Designing a miniprotein binder for a Streptacidiphilus acyl carrier protein

The binding site on this acyl carrier protein from Streptacidiphilus poses a problem of mixed chemistry. Methionine and isoleucine side chains lie on a helical surface among acidic and polar groups, while a separate loop presents tryptophan, leucine and proline. A binder has to cover the greasy parts without stranding charges away from water.

Target sequence: MHTAPWDQKFERTVRAALPYLEPDEPLLPATSLTDCGLDSMGMIQLTEVLERTYGVSFPPGTMPTTAFSSAGTLWGAVQTARVTQQLDAADGSGGRRSAGSAGGAAARAGHLAQPWLP

Starting binder, a 93-residue protein with three helices: MLSEEERRRREEELTRRGERLVSNFDQIFEFWVELNGIRPDEDVEDVVRRFMRAFRRNFRRIVGPRIYRRYIGRIRELREELVEELRRRRRAR

The two are predicted to dock like this:
């Protein structure tokens, strides 16, 4: 089996965020993203691209740094979000899809509870 | 010489990146703190100084020096807000 566990969209998106991964170097499930140059800004940019690419949401504070440990853990986080959010959409009331908009609730999620901050 | 359309498209993309970074300033700080093992008892001024050096350098690399110049004032304001928030939490402890 020569195919990655993810699709080509994920592959391209992640590679674009890894300045130190050589073009001929494989992206493997165990590949450490931070060793390949992913930093805190890169995590934000990567997360936003993944949200758009897969139609999922990662509200602030819901993605720990460990989700970015490797390509495999990041793919797992994407897949979990896809499954969970598809189930929520499918299990909602069949007649009222407009209630799914993320209005005021998103504004309140802007403050992260960080244990480090005194 | 780039065409005007190519230049405009590039500028729009770089601006989009800059907006994303400033809009997520707090989250970027929290990731940076965790990645760098910053301890709760470290000096607020020192932590912010170290973070901002990395933030500004990487911001400029991502958007380029011309676009970066547009953000200098907003980045300064974000730093000031961060310092005040961290000091407020230290006092409430």
């Amino acid at each position: 089996m020569h195919t990655a566990p993810w699709d080509q969209k994920f592959e391209r998106t992640v590679r674009a965020a890894l300045p130190y991964l050589e073009p001929d170097e494989p992206l493997l499930p165990a590949t450490s993203l931070t060793d390949c140059g992913l930093d805190s800004m890169g995590m934000i940019q990567l997360t936003e691209v993944l949200e758009r690419t897969y139609g999922v949401s990662f509200p602030p504070g819901t993605m720990p740094t460990t989700a970015f440990s490797s390509a495999g853990t990041l793919w797992g986080a994407v897949q979990t979000a896809r499954v969970t959010q598809q189930l929520d959409a499918a299990d909602g009331s069949g007649g009222r899809r407009s209630a799914g908009s993320a209005g005021g609730a998103a504004a309140r999620a802007g403050h992260l509870a960080q244990p480090w901050l005194p | 010489m780039l065409s005007e359309e190519e230049r405009r498209r590039r500028e729009e993309e770089l601006t989009r990146r800059g907006e994303r970074l400033v809009s997520n300033f707090d989250q970027i700080f929290e990731f940076w703190v965790e990645l760098n093992g910053i301890r709760p008892d470290e000096d607020v001024e020192d932590v912010v100084r170290r973070f901002m050096r990395a933030f500004r350098r990487n911001f400029r690399r991502i958007v380029g020096p011309r676009i970066y110049r547009r953000y200098i004032g907003r980045i300064r304001e974000l730093r000031e807000e961060l310092v005040e928030e961290l000091r407020r939490r230290r006092r409430a402890r």

All structures and changes in binding described here come from computation, and none has been measured. Each step mutates the parent, meaning the best binder so far, and is judged against it. Mutations are always in the binder, and target residues are identified as such.

What does Leu86Glu do? Leu86, in the third helix, rests against target Trp116 and Leu117.

Prediction: Computed binding goes down sharply, and no reliable binding arrangement emerges. A carboxylate is costly to strip of water, so it probably makes a poor neighbour for these nonpolar side chains.

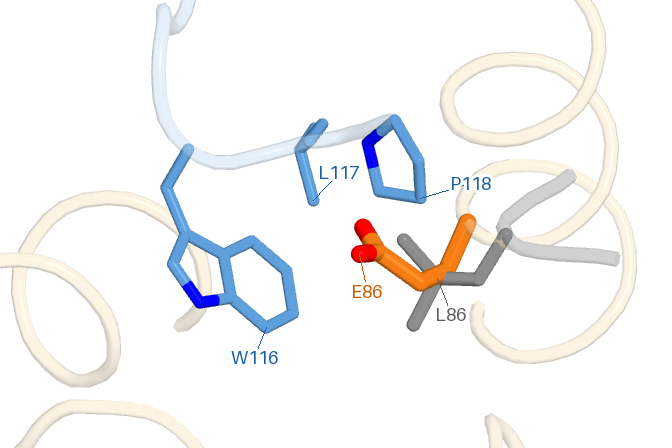
Leu86Glu overlaid on the parent's pose near target Trp116, Leu117 and Pro118, with the old side chain gray, the new one orange and target residues blue. The close-ups each come from a single predicted structure, whose polar contacts are dashed; a bond that most other predictions lack is treated as absent in the text.

How does Arg20Phe/Glu34Leu/Arg90Met fare? In the first helix, Arg20 lies against target Ile44 and forms a salt bridge with target Glu48, while Glu34 hydrogen-bonds to target Thr65. Arg90, in the third helix, grazes target Pro118.

Prediction: Predicted affinity decreases greatly, and the complex cannot be modelled with confidence. The new side chains cannot make those polar bonds, which may matter, but the effects of the mutations cannot be separated.

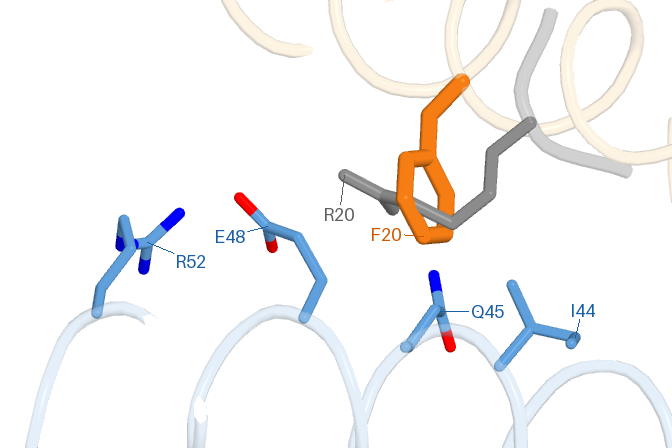
Arg20Phe with target Ile44, Gln45, Glu48 and Arg52.

What follows from Leu21Tyr/Asn24Met? These first-helix residues touch target Met41 and Ile44, respectively.

Prediction: The pair is predicted to be very damaging, leaving the binder's placement uncertain. Both replacements are larger and might crowd the target helix, though either could be responsible.

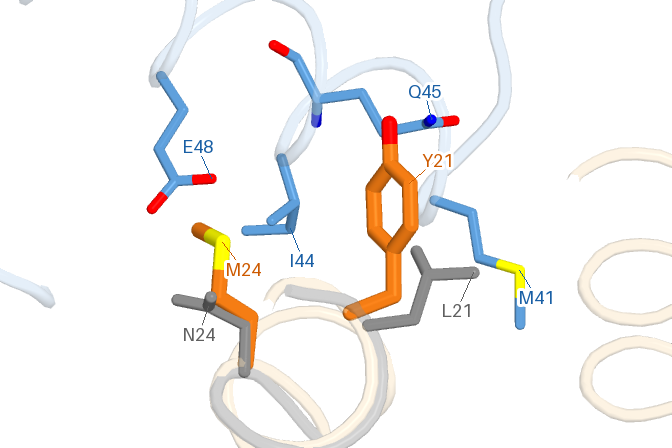
Leu21Tyr/Asn24Met overlaid on the parent's pose near target Met41, Ile44, Gln45 and Glu48.

What is the effect of Phe25Ile? Phe25 sits in the first helix and has no consistent contact with the target.

Prediction: Predicted binding is essentially unchanged. Ile25 also stays clear of the target, although binder Arg89 loses touch with target Pro118. One hydrophobic residue seems able to stand in for another here, and the starting design remains the parent.

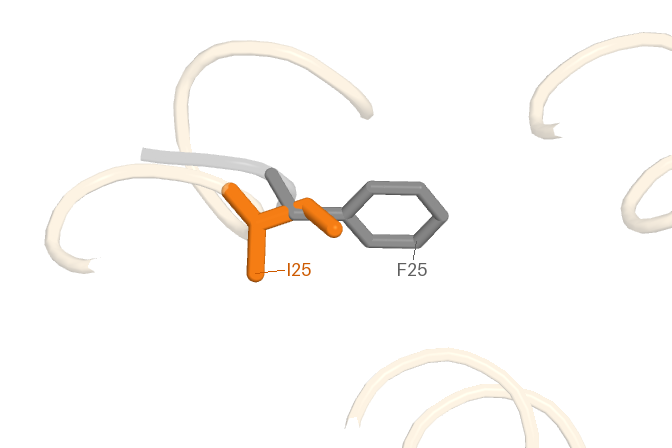
Phe25Ile, with no target residue near enough to draw.

What happens with Asn58Arg? Asn58, in the second helix, lies against target Met41.

Prediction: This mutation is expected to enhance affinity greatly, and the variant becomes the parent. Arg58 keeps the Met41 contact and adds a salt bridge to target Asp39, while binder Glu30 leaves target Leu112. Arginine likely suits this spot because its hydrocarbon stem can cover the methionine while its charged tip reaches the acid.

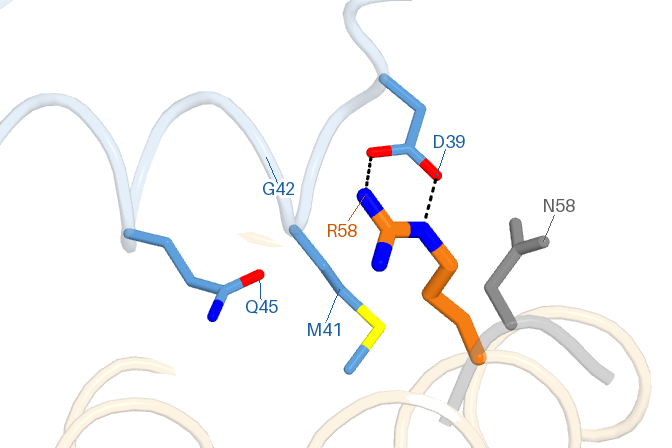
Asn58Arg with target Asp39, Met41, Gly42 and Gln45.

How does the new parent respond to Phe31Leu/Glu34Ser/Arg90Tyr? Phe31, in the first helix, nestles among target Ser40, Met43, Ile44 and Thr65. Glu34 hydrogen-bonds to that threonine, and Arg90 touches target Pro118.

Prediction: Predicted binding is much reduced, and the binder shifts on the target. Leu31 keeps the same neighbours, Ser34 touches Thr65 without the hydrogen bond, and Tyr90 meets target Trp116 and Leu117. Binder Phe29 and Val33 lose Trp116 as other residues reach it. The shorter side chains at 31 and 34 may hold the helix less firmly, but neither is tested alone.

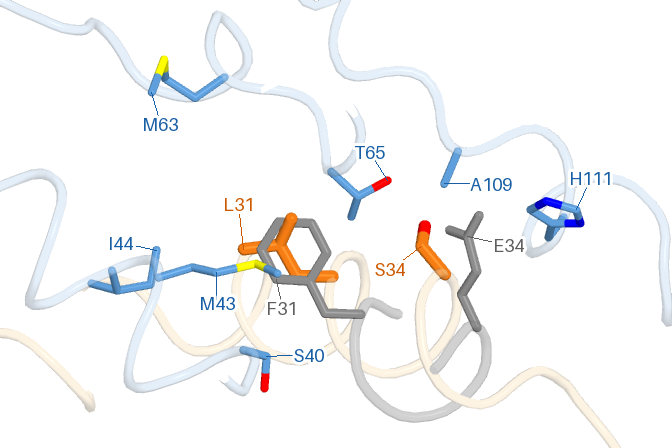
Phe31Leu/Glu34Ser with target Ser40, Met43, Ile44, Met63 and Thr65.

What about Phe31Leu/Ile62Arg? Phe31 occupies the patch around target Met43 and Ile44, and Ile62, in the second helix, contacts target Met41 and Gln45.

Prediction: Computed binding falls steeply, with no dependable model of the complex. Losing the aromatic ring could be the cause, as could placing a charge beside Met41 where the old residue touched no acid.

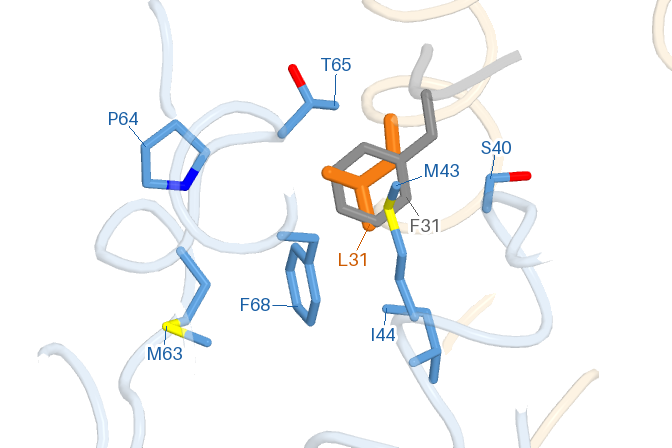
Phe31Leu with target Ser40, Met43, Ile44, Thr65 and Phe68.

What comes of Arg16Tyr/Ile28Gln? Both are in the first helix. Arg16 pairs with target Glu48 while lying near the like charge of target Arg52, and Ile28 sits against target Met41 and Ile44.

Prediction: The combination is expected to reduce affinity severely, and no convincing pose is found. It removes a salt bridge and puts a polar amide at a greasy spot, and either might explain the loss.

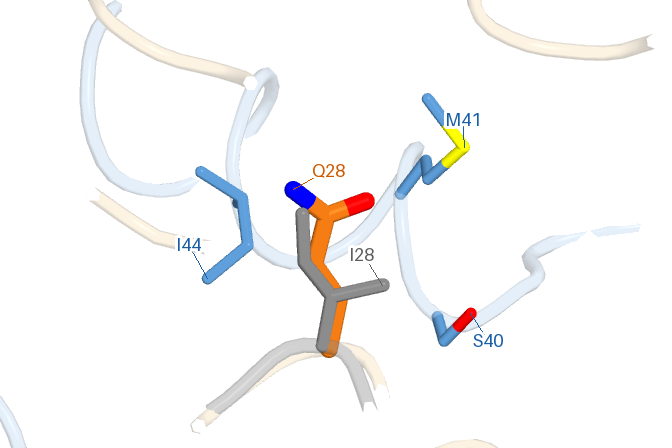
Ile28Gln overlaid on the parent's pose near target Ser40, Met41 and Ile44.

What does Arg16Met/Arg89Leu do? Arg16 forms the salt bridge to target Glu48. Arg89, in the third helix, touches target Pro115 and Pro118 and hydrogen-bonds to the backbone of target Trp116.

Prediction: Predicted affinity drops a long way. Neither new residue keeps a stable target contact, and the binder moves, with its Phe29 and Val33 leaving Trp116. The arginines may act as polar tethers that hydrophobic side chains cannot replace.

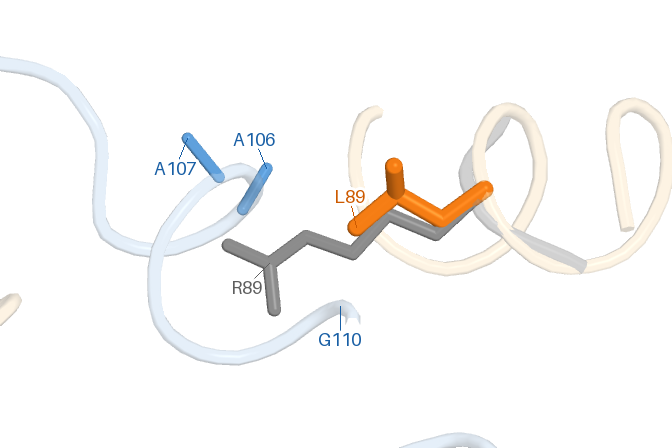
Arg89Leu, with the parent overlaid on the new pose, near target Ala106, Ala107 and Gly110.

How does Glu30Arg/Phe31Met/Glu34Gln fare? Along the first helix, Glu30 touches target Pro115 and hydrogen-bonds to the target Trp116 backbone, Phe31 covers the patch around target Met43 and Ile44, and Glu34 bonds to target Thr65.

Prediction: Computed binding goes down. Gln34 preserves the hydrogen bond, but Arg30 has no lasting target contact and Met31 no longer reaches Ile44. The losses at 30 and 31 are plausible causes, though neither is isolated.

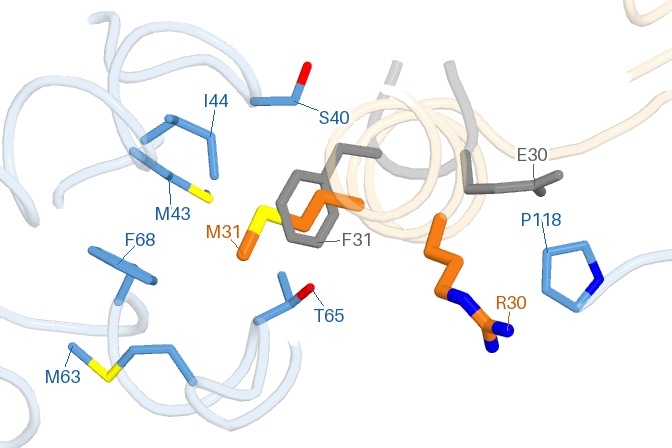
Glu30Arg/Phe31Met with target Ser40, Met43, Ile44, Thr65, Phe68 and Pro118.

What is the effect of Ala54Asp? Ala54 lies in the second helix and makes no regular contact with the target.

Prediction: Predicted binding is reduced. Asp54 makes none either, so the contacts do not explain the result. Aspartate favors helices less than alanine does, which is one possible reason.

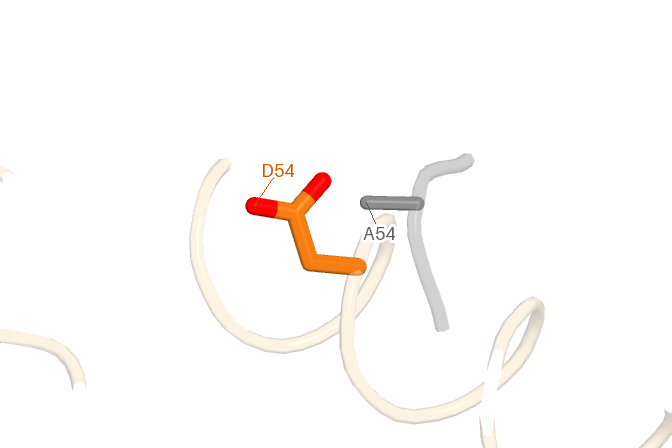
Ala54Asp, with no target residue near enough to draw.

What happens with Leu21Tyr/Arg58Asn? In this parent Leu21 touches target Met41 and Ile44, and Arg58 spans target Met41 and Asp39.

Prediction: The pair is predicted to be highly damaging, and the binder settles in a different position. Tyr21 keeps its neighbours and gains a hydrogen bond to target Gln45, while Asn58 retains Met41 but loses the salt bridge. Undoing the earlier gain at 58 could account for much of the drop, so the tyrosine's own effect is unclear.

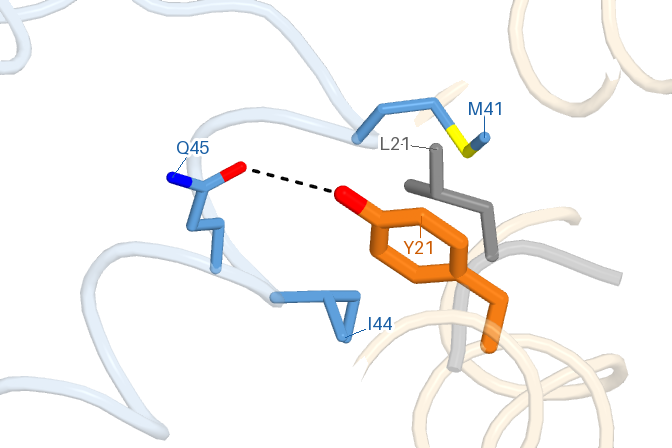
Leu21Tyr with target Met41, Ile44 and Gln45.

What follows from Arg17Tyr/Arg20Glu/Ile28Tyr? In the first helix, Arg17 brushes target Gln45. Arg20 lies along target Ile44 and Glu48 and now pairs with target Glu51, while Ile28 contacts target Met41 and Ile44.

Prediction: Predicted affinity decreases markedly, and the binder finds no well-defined placement. Glu20 would bring negative charge toward the target's glutamates, and Tyr28 may be too bulky for its space, but these remain guesses.

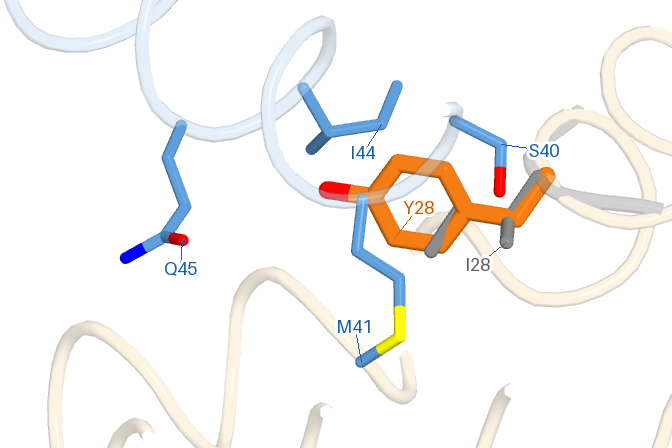
Ile28Tyr overlaid on the parent's pose near target Ser40, Met41, Ile44 and Gln45.

What does Phe31Trp do? The parent's phenyl ring sits among target Ser40, Met43, Ile44 and Thr65.

Prediction: Predicted binding is strongly reduced. Yet Trp31 keeps those contacts, reaches target Phe68 and hydrogen-bonds to the backbone of target Met63. Binder Arg20 comes close to target Arg52, a possible repulsion, but the contacts offer no clear explanation. Since the leucine and methionine variants also fare poorly, this position may be sensitive to shape.

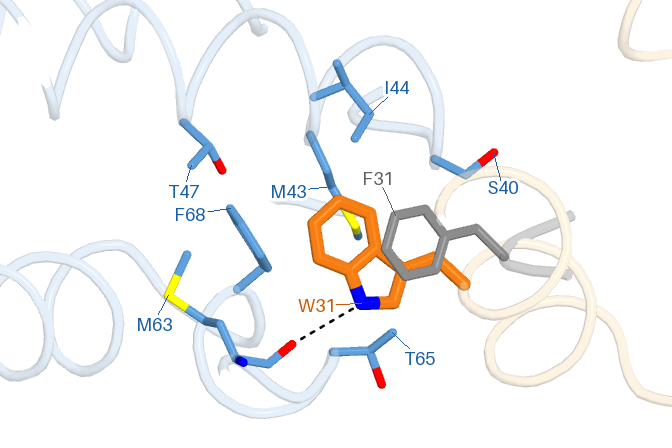
Phe31Trp with target Ser40, Met43, Ile44, Met63, Thr65 and Phe68.

How does Leu35Asn fare? Leu35, late in the first helix, rests on target Asp39, Ser40 and Met43.

Prediction: Computed binding goes down substantially. Asn35 only skims target Ser40, Met43 and Thr65, and binder Val47 and Arg93 lose their contacts with the target's Trp116 loop. The small polar amide probably cannot cover this surface as leucine does.

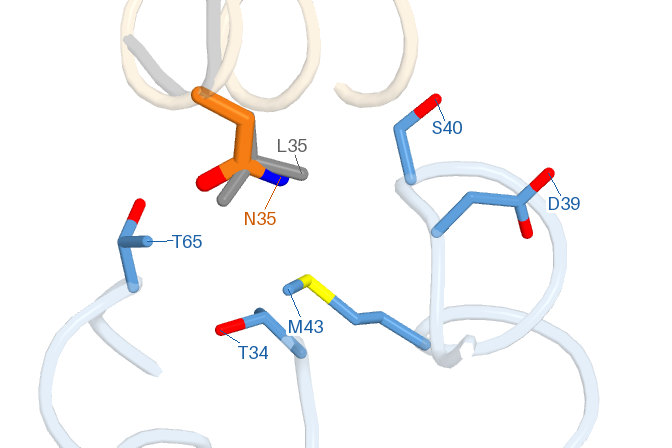
Leu35Asn with target Thr34, Asp39, Ser40, Met43 and Thr65.

What comes of Phe29Ala? Phe29, in the first helix, lies against target Trp116.

Prediction: This is expected to reduce affinity greatly. Ala29 still touches the tryptophan, and binder Phe51 now does too. A methyl group offers far less surface than a ring, so the tryptophan's seat, or the binder's own core, is probably less well filled.

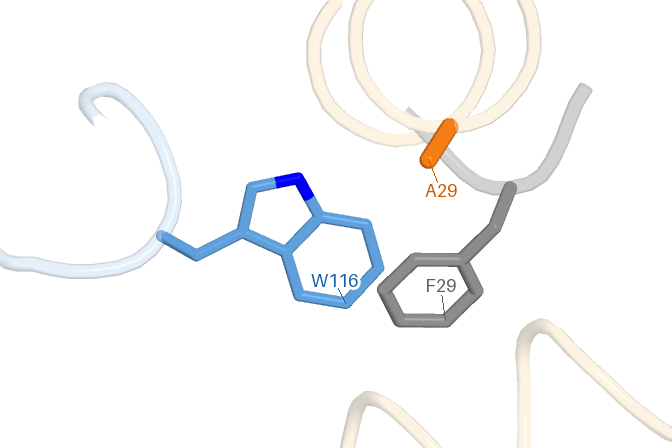
Phe29Ala with target Trp116.

What about Arg20Leu/Gln27Thr/Glu30Asp? Arg20 touches target Ile44 and Glu48 and pairs with target Glu51. Gln27, also in the first helix, touches Ile44 and hydrogen-bonds to the backbone of target Gly61, while Glu30 meets target Pro115 and the target Trp116 backbone.

Prediction: Predicted binding is improved, and all three mutations pass into the parent. Leu20 lies against target Ile44, Gln45 and Glu48, and Thr27 keeps Ile44 without the Gly61 bond. Asp30 touches target Leu112 and bonds to the backbone of target Ala113, and binder Phe31 reaches target Phe68. Snugger packing may outweigh the lost salt bridge, though no single mutation can be credited.

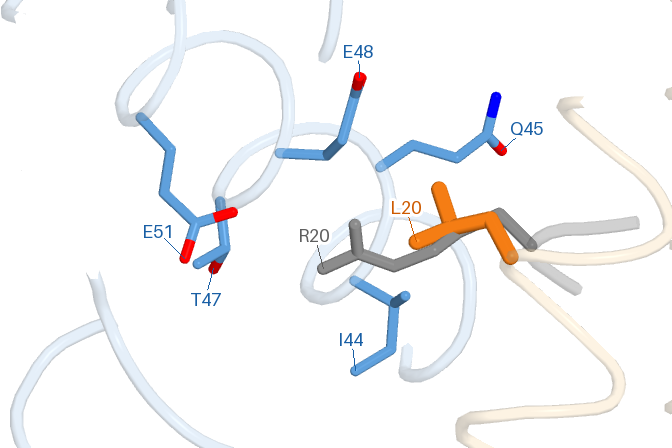
Arg20Leu with target Ile44, Gln45, Thr47, Glu48 and Glu51.

What is the effect of Thr15Arg/Arg17Gln? Neither of these first-helix residues has a persistent target contact in the current parent.

Prediction: The pair is predicted to be advantageous and is kept. Gln17 hydrogen-bonds to target Gln45, while Arg15 stays off the interface. Binder Asp30 loses its bond to target Ala113, and binder Ile62 leaves Gln45. The new pairing of amides is a plausible source of the gain, but an indirect effect of Arg15 cannot be excluded.

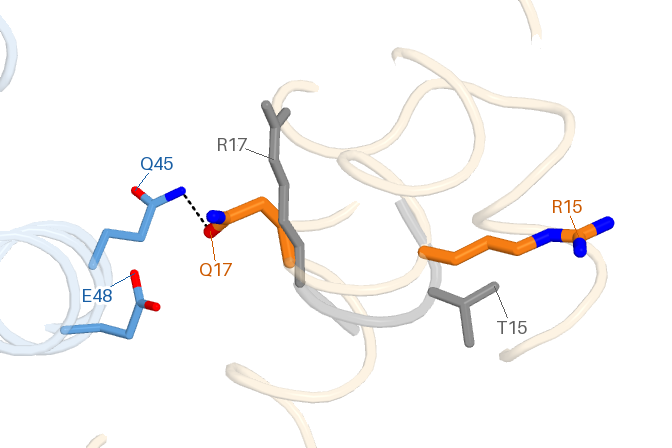
Thr15Arg/Arg17Gln with target Gln45 and Glu48.

This last variant is the best overall. It carries Thr15Arg/Arg17Gln/Arg20Leu/Gln27Thr/Glu30Asp/Asn58Arg, its interface is modelled with confidence, and its predicted binding is far better than that of the starting design.

Final sequence: MLSEEERRRREEELRRQGELLVSNFDTIFDFWVELNGIRPDEDVEDVVRRFMRAFRRRFRRIVGPRIYRRYIGRIRELREELVEELRRRRRAR

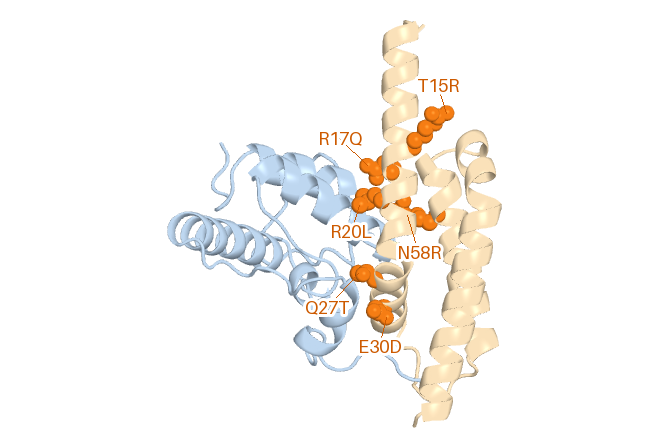
The whole final complex, with the target pale blue, the binder pale orange and the side chains that differ from the start as orange spheres.

For this target, the predictions favor a well-fitted nonpolar face over target Met41, Met43 and Ile44, supplied by binder Leu21, Ile28, Phe31, Leu35, Phe55 and Ile62. They also favor a hydrophobic seat for target Trp116, including binder Phe29 and Leu86. Single mutations support the choices at 29, 31, 35 and 86, whereas evidence for the others comes from combined mutations or contacts alone.

Around these patches, the clearest predicted gain comes from arginine at binder position 58, reaching target Asp39. The best model also pairs binder Arg16 with target Glu48, binder Gln17 with target Gln45 and binder Glu34 with target Thr65, and it accommodates leucine at binder position 20. The predictions argue against an acid at binder position 86 or 54, a polar amide at 35, a small residue at 29 and tryptophan at 31, where extra contacts come with weaker computed binding.